# A nanobody against the helix and strand surface of a Shewanella ABM domain

The surface covered by the nanobody had two parts: a helical stretch that mixed polar and hydrophobic side chains, and an adjoining region of β-strands. It belonged to an ABM domain-containing protein from Shewanella, and the sequence used may represent one domain of that protein.

Target sequence: MKITVFAQIKAHSGQSDALFNILKQLVSDTHTEAGCVEYTLHRSLDNANHFWMYEVWQSQAALDAHMASHHFNAFVVASEALVEKVEIHKSYAC

Starting nanobody: QVQLQESGGGLVQPGGSLRLSCAASGFTLSEYWMYWVRQAPEKGLEWVSTIIDRGNNTYYKDSVKGRFTVSRDNAKNTLYLQMNSLKPEDAAQYYCARLEGGSFLLKYRGQGTQVTVSS

The two are predicted to dock like this:
């Protein structure tokens, strides 16, 4: 069963361009994963510090492989000082 | 209050071994994703290893795979990093870290423990 993820990511003030750059790299690396159906970065029209990641994964196993990947774990560490808040919502399409 | 305390660092020769400990308090360690990260002088924070809540799912940076083993002791609420075949490039301040619940944000880490590898 495909898994949809909506991630809202808020940068610290003054850090949004640095965060944007590493998010772009994460998108590029994530597209190499066989289980990745969709992985699209969005930047808020109302606040340039706010981003959304729209993700679709083939299965829970595909999402687990993403979260275990080098590029995801490297991103988690690299983003630590740049990110103020993250909200993650998992769903399935009905 | 969430607290993490690292220990077990020290000076070793190349090829030597160390076991790092991370004592956790204020939360049940096995319920969270736990990270080992490290920082060398004048470098950014670097991912080393991740263990998730089931213990069989451990992940490593490629350069440490096969040499480092992350584990935990639920009775002691303590995380471990066994480091074998240490190399000069492994020298760093090592931290254990926990994600904020429901996110990928690394919110909690301890003071760190220093690992020095010299010939």

All structures and binding effects described here were predicted by computation, and none was measured. Residues are numbered sequentially along each chain, not by an antibody scheme, and belong to the nanobody unless assigned to the target.

In the starting model, CDR1, CDR2 and the framework met the helical stretch, while CDR3 reached both helices and strands. Each mutant was made from the best design so far, called the parent.

## The strand contact and the helical rim

Gly102 to Asn left predicted binding about the same. Glycine in this CDR3 position had only grazed target Ile88, whereas asparagine lay against it and hydrogen-bonded to its backbone through both main chain and side chain. Leu106 lost contact with target Glu80, possibly offsetting the gain, and the parent was kept.

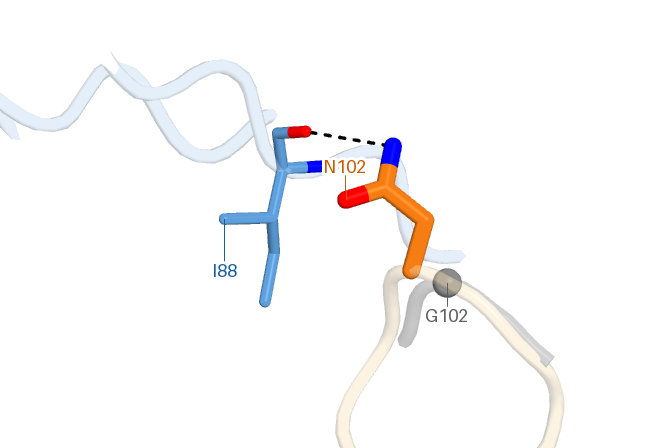
Gly102 to Asn beside target Ile88, with the old residue in gray, the new in orange and the target in blue. These views use one predicted model apiece and draw its polar contacts as dashes; the text goes by what most predictions agree on, which may be fewer bonds.

Ile52 to Lys, in CDR2, was favored by the calculation. Isoleucine had made no lasting contact, but the longer, positively charged lysine formed a salt bridge with target Asp64, the likely source of the gain. Trp33 also reached that aspartate and Gly102 made a backbone hydrogen bond to target Ile88, although Tyr35 lost target Asn73 and Val76. This mutant became the parent.

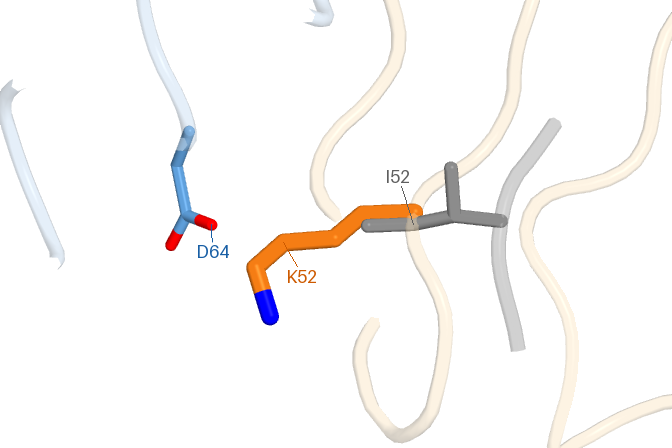
Ile52 to Lys, with target Asp64.

Trp33 to Val, in CDR1, made little difference to the prediction and was not retained. Valine gave up the indole's contacts with target Asp64, Met67 and Ala68, and both the Lys52 salt bridge and the Gly102 backbone bond disappeared. Tyr35 recovered target Asn73 and Val76, which may have compensated.

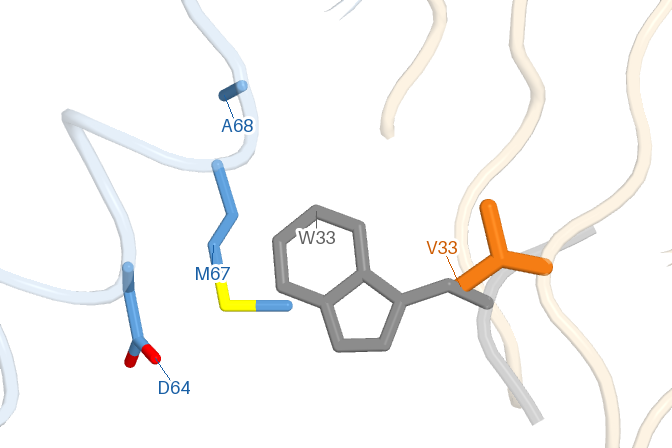
Trp33 to Val, with target Asp64, Met67 and Ala68.

## The start of CDR3

With Leu99 to Pro, the modelled interface improved, and the mutation was carried forward. Leucine had only brushed target Val76, and proline made no persistent contact. However, Tyr35 and Phe104 gained contact with target Val76, and Trp47 with target Val77. Proline restricts the backbone, so it may have helped position the loop.

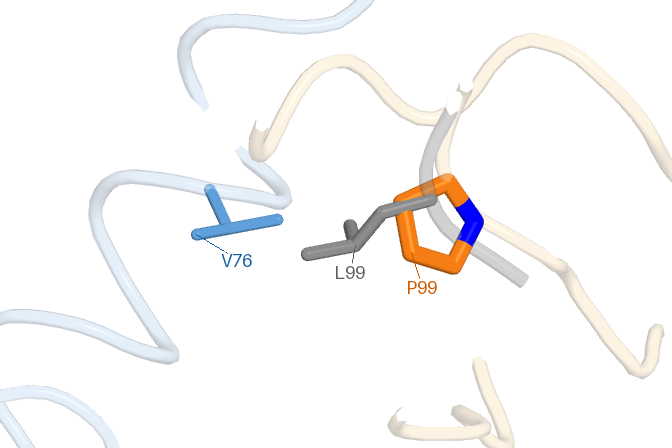
Leu99 to Pro, near target Val76.

Gly101 to Asp was also expected to help and joined the parent. Neither residue engaged the target, suggesting an indirect effect. Gly102 regained its backbone bond to target Ile88, lost with the proline mutation, and framework Arg109 formed a salt bridge with target Glu80, while Phe104 lost target Phe72.

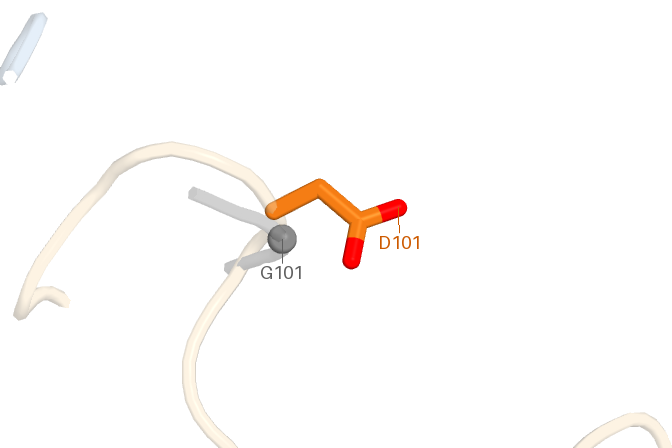
Gly101 to Asp, with no target residue close enough to draw.

## CDR1 and CDR2 beside the helices

Trp33 to Leu was disfavored by the calculation and set aside. Tryptophan had rested against target Met67 and Ala68, but leucine scarcely reached the methionine. As with valine, the Lys52 salt bridge and Gly102 backbone bond were lost, this time without any gain at Tyr35.

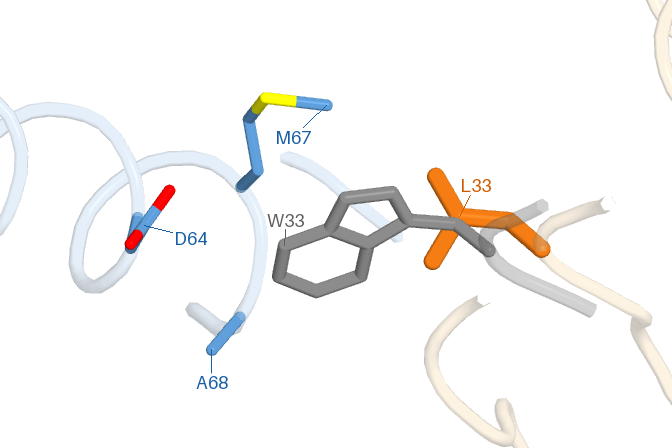
Trp33 to Leu, with target Asp64, Met67 and Ala68.

Lys52 to Asn made the nanobody much less likely to bind, by the model. The shorter, neutral amide lost the salt bridge and all steady contact with target Asp64, and Tyr35 lost its hydrogen bond to target Asn73. This supported a role for the charge pair, and lysine stayed.

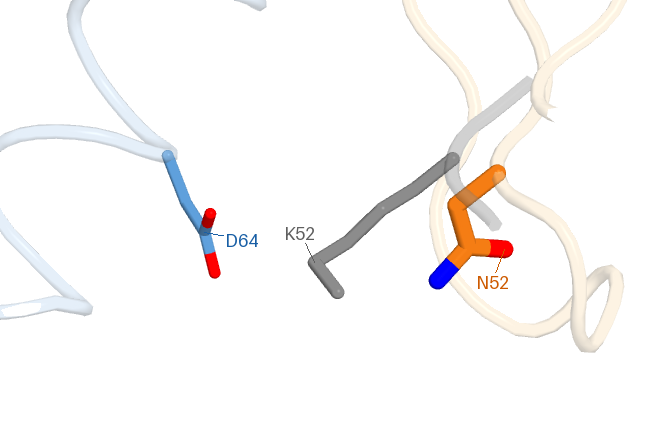
Lys52 to Asn, with target Asp64.

The calculation was indifferent to Arg54 to His. Neither side chain at this CDR2 position held a contact with the target, and the parent stood.

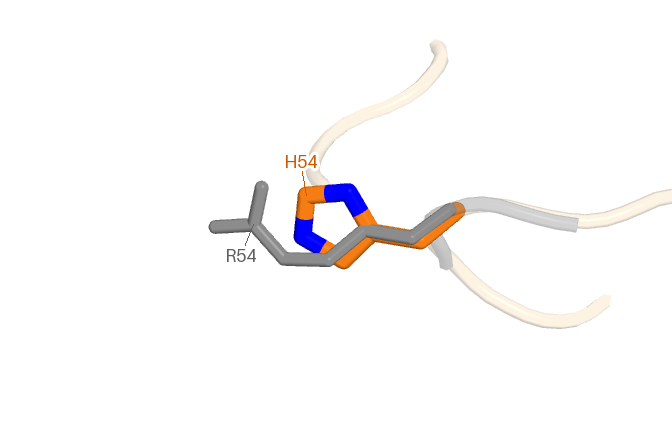
Arg54 to His, with no target residue within drawing range.

## CDR3 and the flank of CDR2

Leu106 to Trp was expected neither to help nor to hurt, and was dropped. The larger CDR3 side chain kept target Val76 and added Val77, but framework Leu45 and Trp47 lost that same Val77, and Tyr35 lost its hydrogen bond. The extra bulk seemed to trade one set of contacts for another.

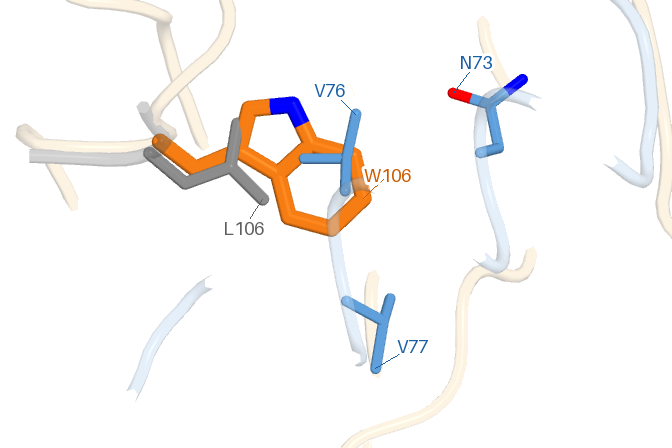
Leu106 to Trp, with target Asn73, Val76 and Val77.

Asn57 to Asp, Thr58 to Gly and Gly102 to Asn together improved the modelled interface, and all three entered the parent. Positions 57 and 58 made no steady contact before or after, and position 102 kept its backbone bond to target Ile88. The contacts did not explain the gain, and no single mutation could be credited.

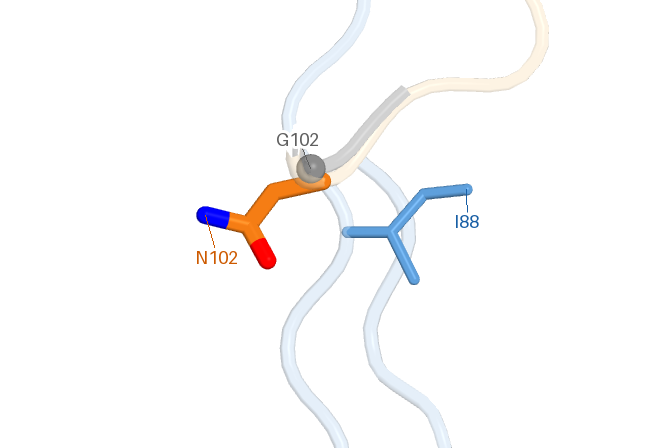
Gly102 to Asn from the triple mutant, with target Ile88.

Ser103 to Asp was expected to hurt, so serine remained. Aspartate kept contact with target Val86 and added Ile88, but Asn102 lost its backbone bond and Leu105 lost target Lys85 and Val86. A carboxylate beside two hydrophobic residues may have disturbed the loop's fit along the strand.

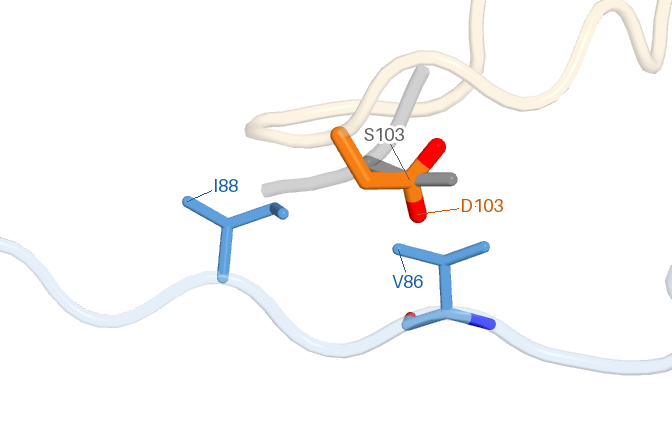
Ser103 to Asp, with target Val86 and Ile88.

## The aromatic contacts

The modelled interface deteriorated with Trp33 to Phe, which was discarded. In this parent, tryptophan spanned target Asp64, Met67 and Ala68, whereas phenylalanine reached only Met67. The Lys52 salt bridge survived, suggesting that the broad indole had value of its own here.

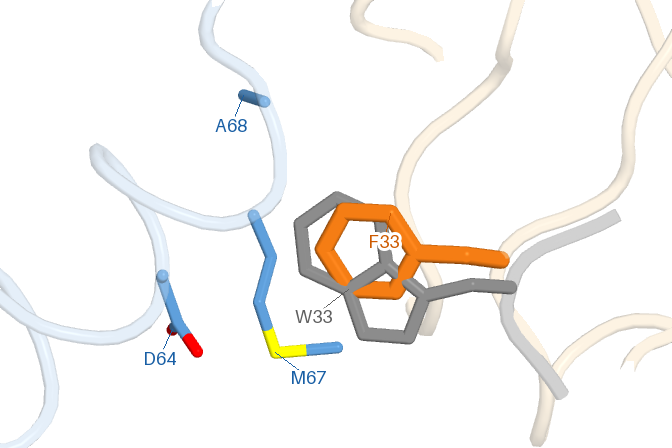
Trp33 to Phe, with target Asp64, Met67 and Ala68.

The combination of Tyr35 to Ile, Phe104 to Met and Leu106 to Ile was strongly disfavored by the calculation and was not adopted. Position 35 lost its hydrogen bond to target Asn73 and its contact with Val76. Methionine exchanged target Ile9 for Phe72 while keeping Phe75, Val76 and Val86, and Ile106 still met target Val76. Losing either aromatic residue could have mattered, but the effects were not separable.

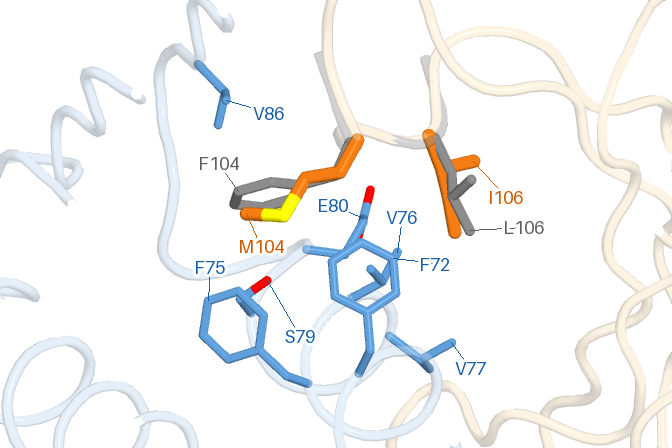
Phe104 to Met and Leu106 to Ile, with target residues including Phe72, Phe75, Val76 and Val86.

## The loop margins

Asn102 to Asp left the prediction essentially unchanged, and asparagine was kept. The hydrogen bond to target Ile88 persisted, consistent with a main-chain interaction that required no particular side chain.

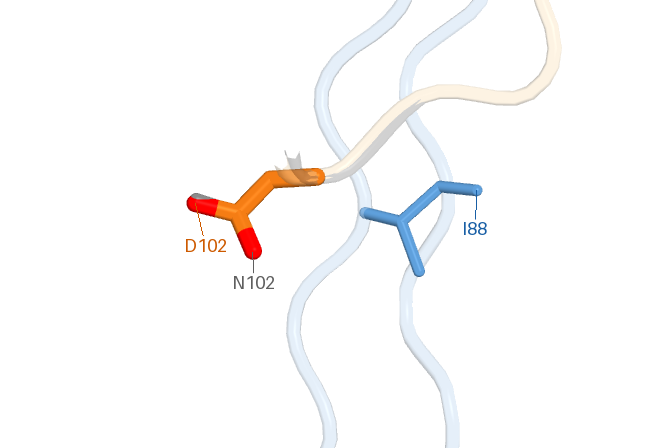
Asn102 to Asp, with target Ile88.

Thr28 to Ile was likewise neutral in the model and was not taken up. This CDR1 position had no stable contact with the target, whether polar or hydrophobic.

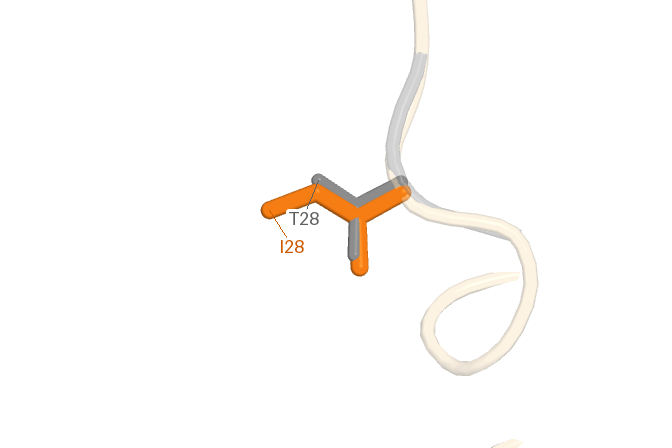
Thr28 to Ile, with no target residue near enough to show.

## CDR2 and its neighboring loops

Thr50 to Tyr was expected to hurt considerably. Threonine had hydrogen-bonded to target Asn73. Tyrosine did so too, and also pressed against target Asn73 and Ala68 and bonded to the alanine's backbone. Yet Tyr35 lost target Val76, so the ring may have crowded a site better suited to a small residue. Threonine was retained.

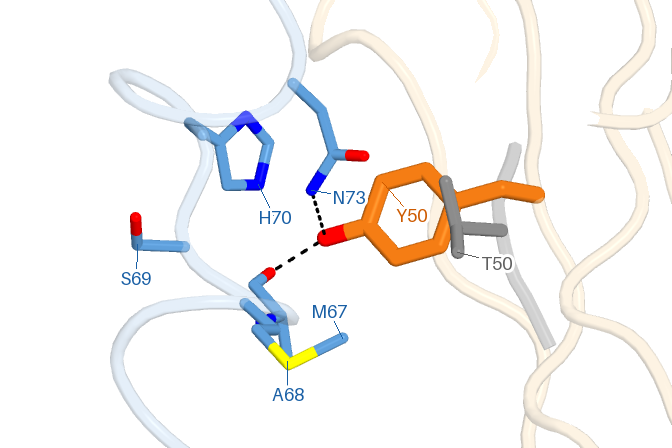
Thr50 to Tyr, with target Met67, Ala68, Ser69, His70 and Asn73.

Arg54 to Gly had no appreciable predicted effect, leaving the parent in place. Like histidine, glycine made no steady contact, suggesting that this side chain contributed little.

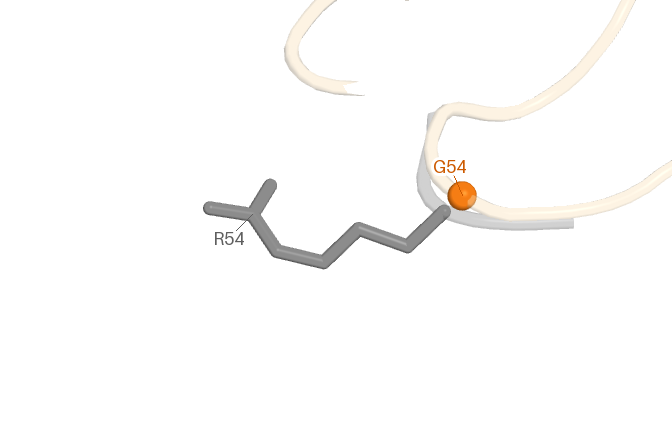
Arg54 to Gly, with no target residue close enough to draw.

With Lys52 to Ala, Gly58 to Thr and Asn102 to Gly, the modelled interface deteriorated sharply, and the mutant was rejected. Alanine could not pair with target Asp64, and Tyr35 lost its bond to target Asn73 and its contact with Val76. Thr58 made no contact, and Gly102 preserved the backbone bond. The resemblance to Lys52 to Asn pointed to the lost lysine, although the two reversions may have contributed.

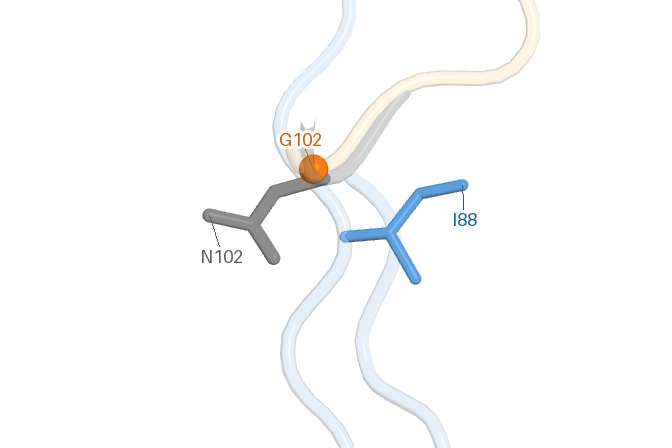
Asn102 to Gly from the triple mutant, with target Ile88.

A mutant carrying Trp33 to Ser, Ser103 to Leu and Leu105 to Ile was far less likely to bind, by the model, and was not kept. Leu103 still met target Val86, and Ile105 retained target Val83, Lys85 and Val86. Ser33, however, lost all of the indole's contacts, and the Lys52 salt bridge and Asn102 backbone bond vanished. These losses echoed the aliphatic substitutions at position 33, but each mutation's share remained unresolved.

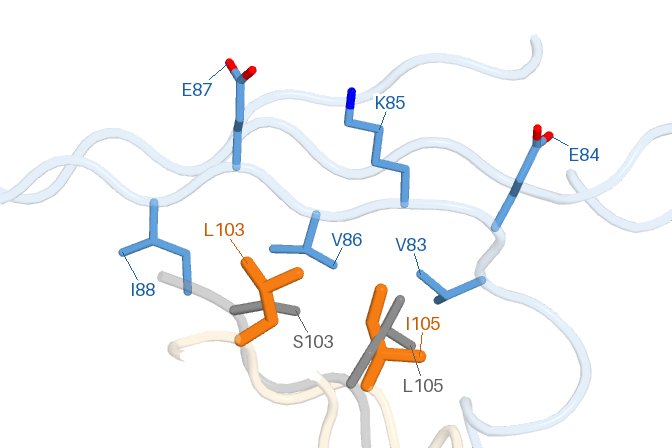
Ser103 to Leu and Leu105 to Ile, with target Val83 through Ile88.

## The assembled interface

The best design combined Ile52 to Lys, Asn57 to Asp, Thr58 to Gly, Leu99 to Pro, Gly101 to Asp and Gly102 to Asn. The calculation strongly favored it over the starting nanobody, and its interface was predicted with confidence.

Final nanobody: QVQLQESGGGLVQPGGSLRLSCAASGFTLSEYWMYWVRQAPEKGLEWVSTIKDRGNDGYYKDSVKGRFTVSRDNAKNTLYLQMNSLKPEDAAQYYCARPEDNSFLLKYRGQGTQVTVSS

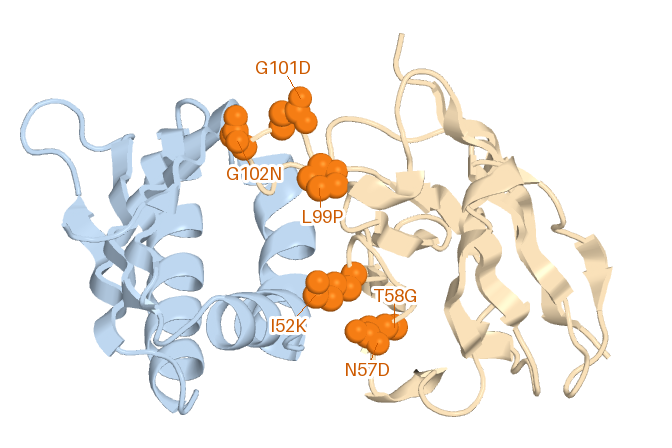
The final complex, with the target in pale blue, the nanobody in pale orange and side chains that differ from the start as orange spheres.

Along the helices, the predictions favored a long, positive side chain at position 52 opposite target Asp64, a broad tryptophan at 33 over target Met67 and Ala68, and a small polar residue at 50, which joined Tyr35 in hydrogen-bonding to target Asn73. In the preferred model, hydrophobic Leu45, Trp47, Phe104, Leu105 and Leu106 covered the patch around target Val76, Val77 and Val86, and Arg109 paired with target Glu80. CDR3 fared best with Pro99, Asp101, Ser103 and a backbone hydrogen bond from position 102 to target Ile88.

The side chains at 28, 54 and 102 tolerated the substitutions tried. The predictions argued against removing the charge at 52, shrinking Trp33, placing a bulky ring at 50 or a carboxylate at 103, and replacing Tyr35, Phe104 and Leu106 together.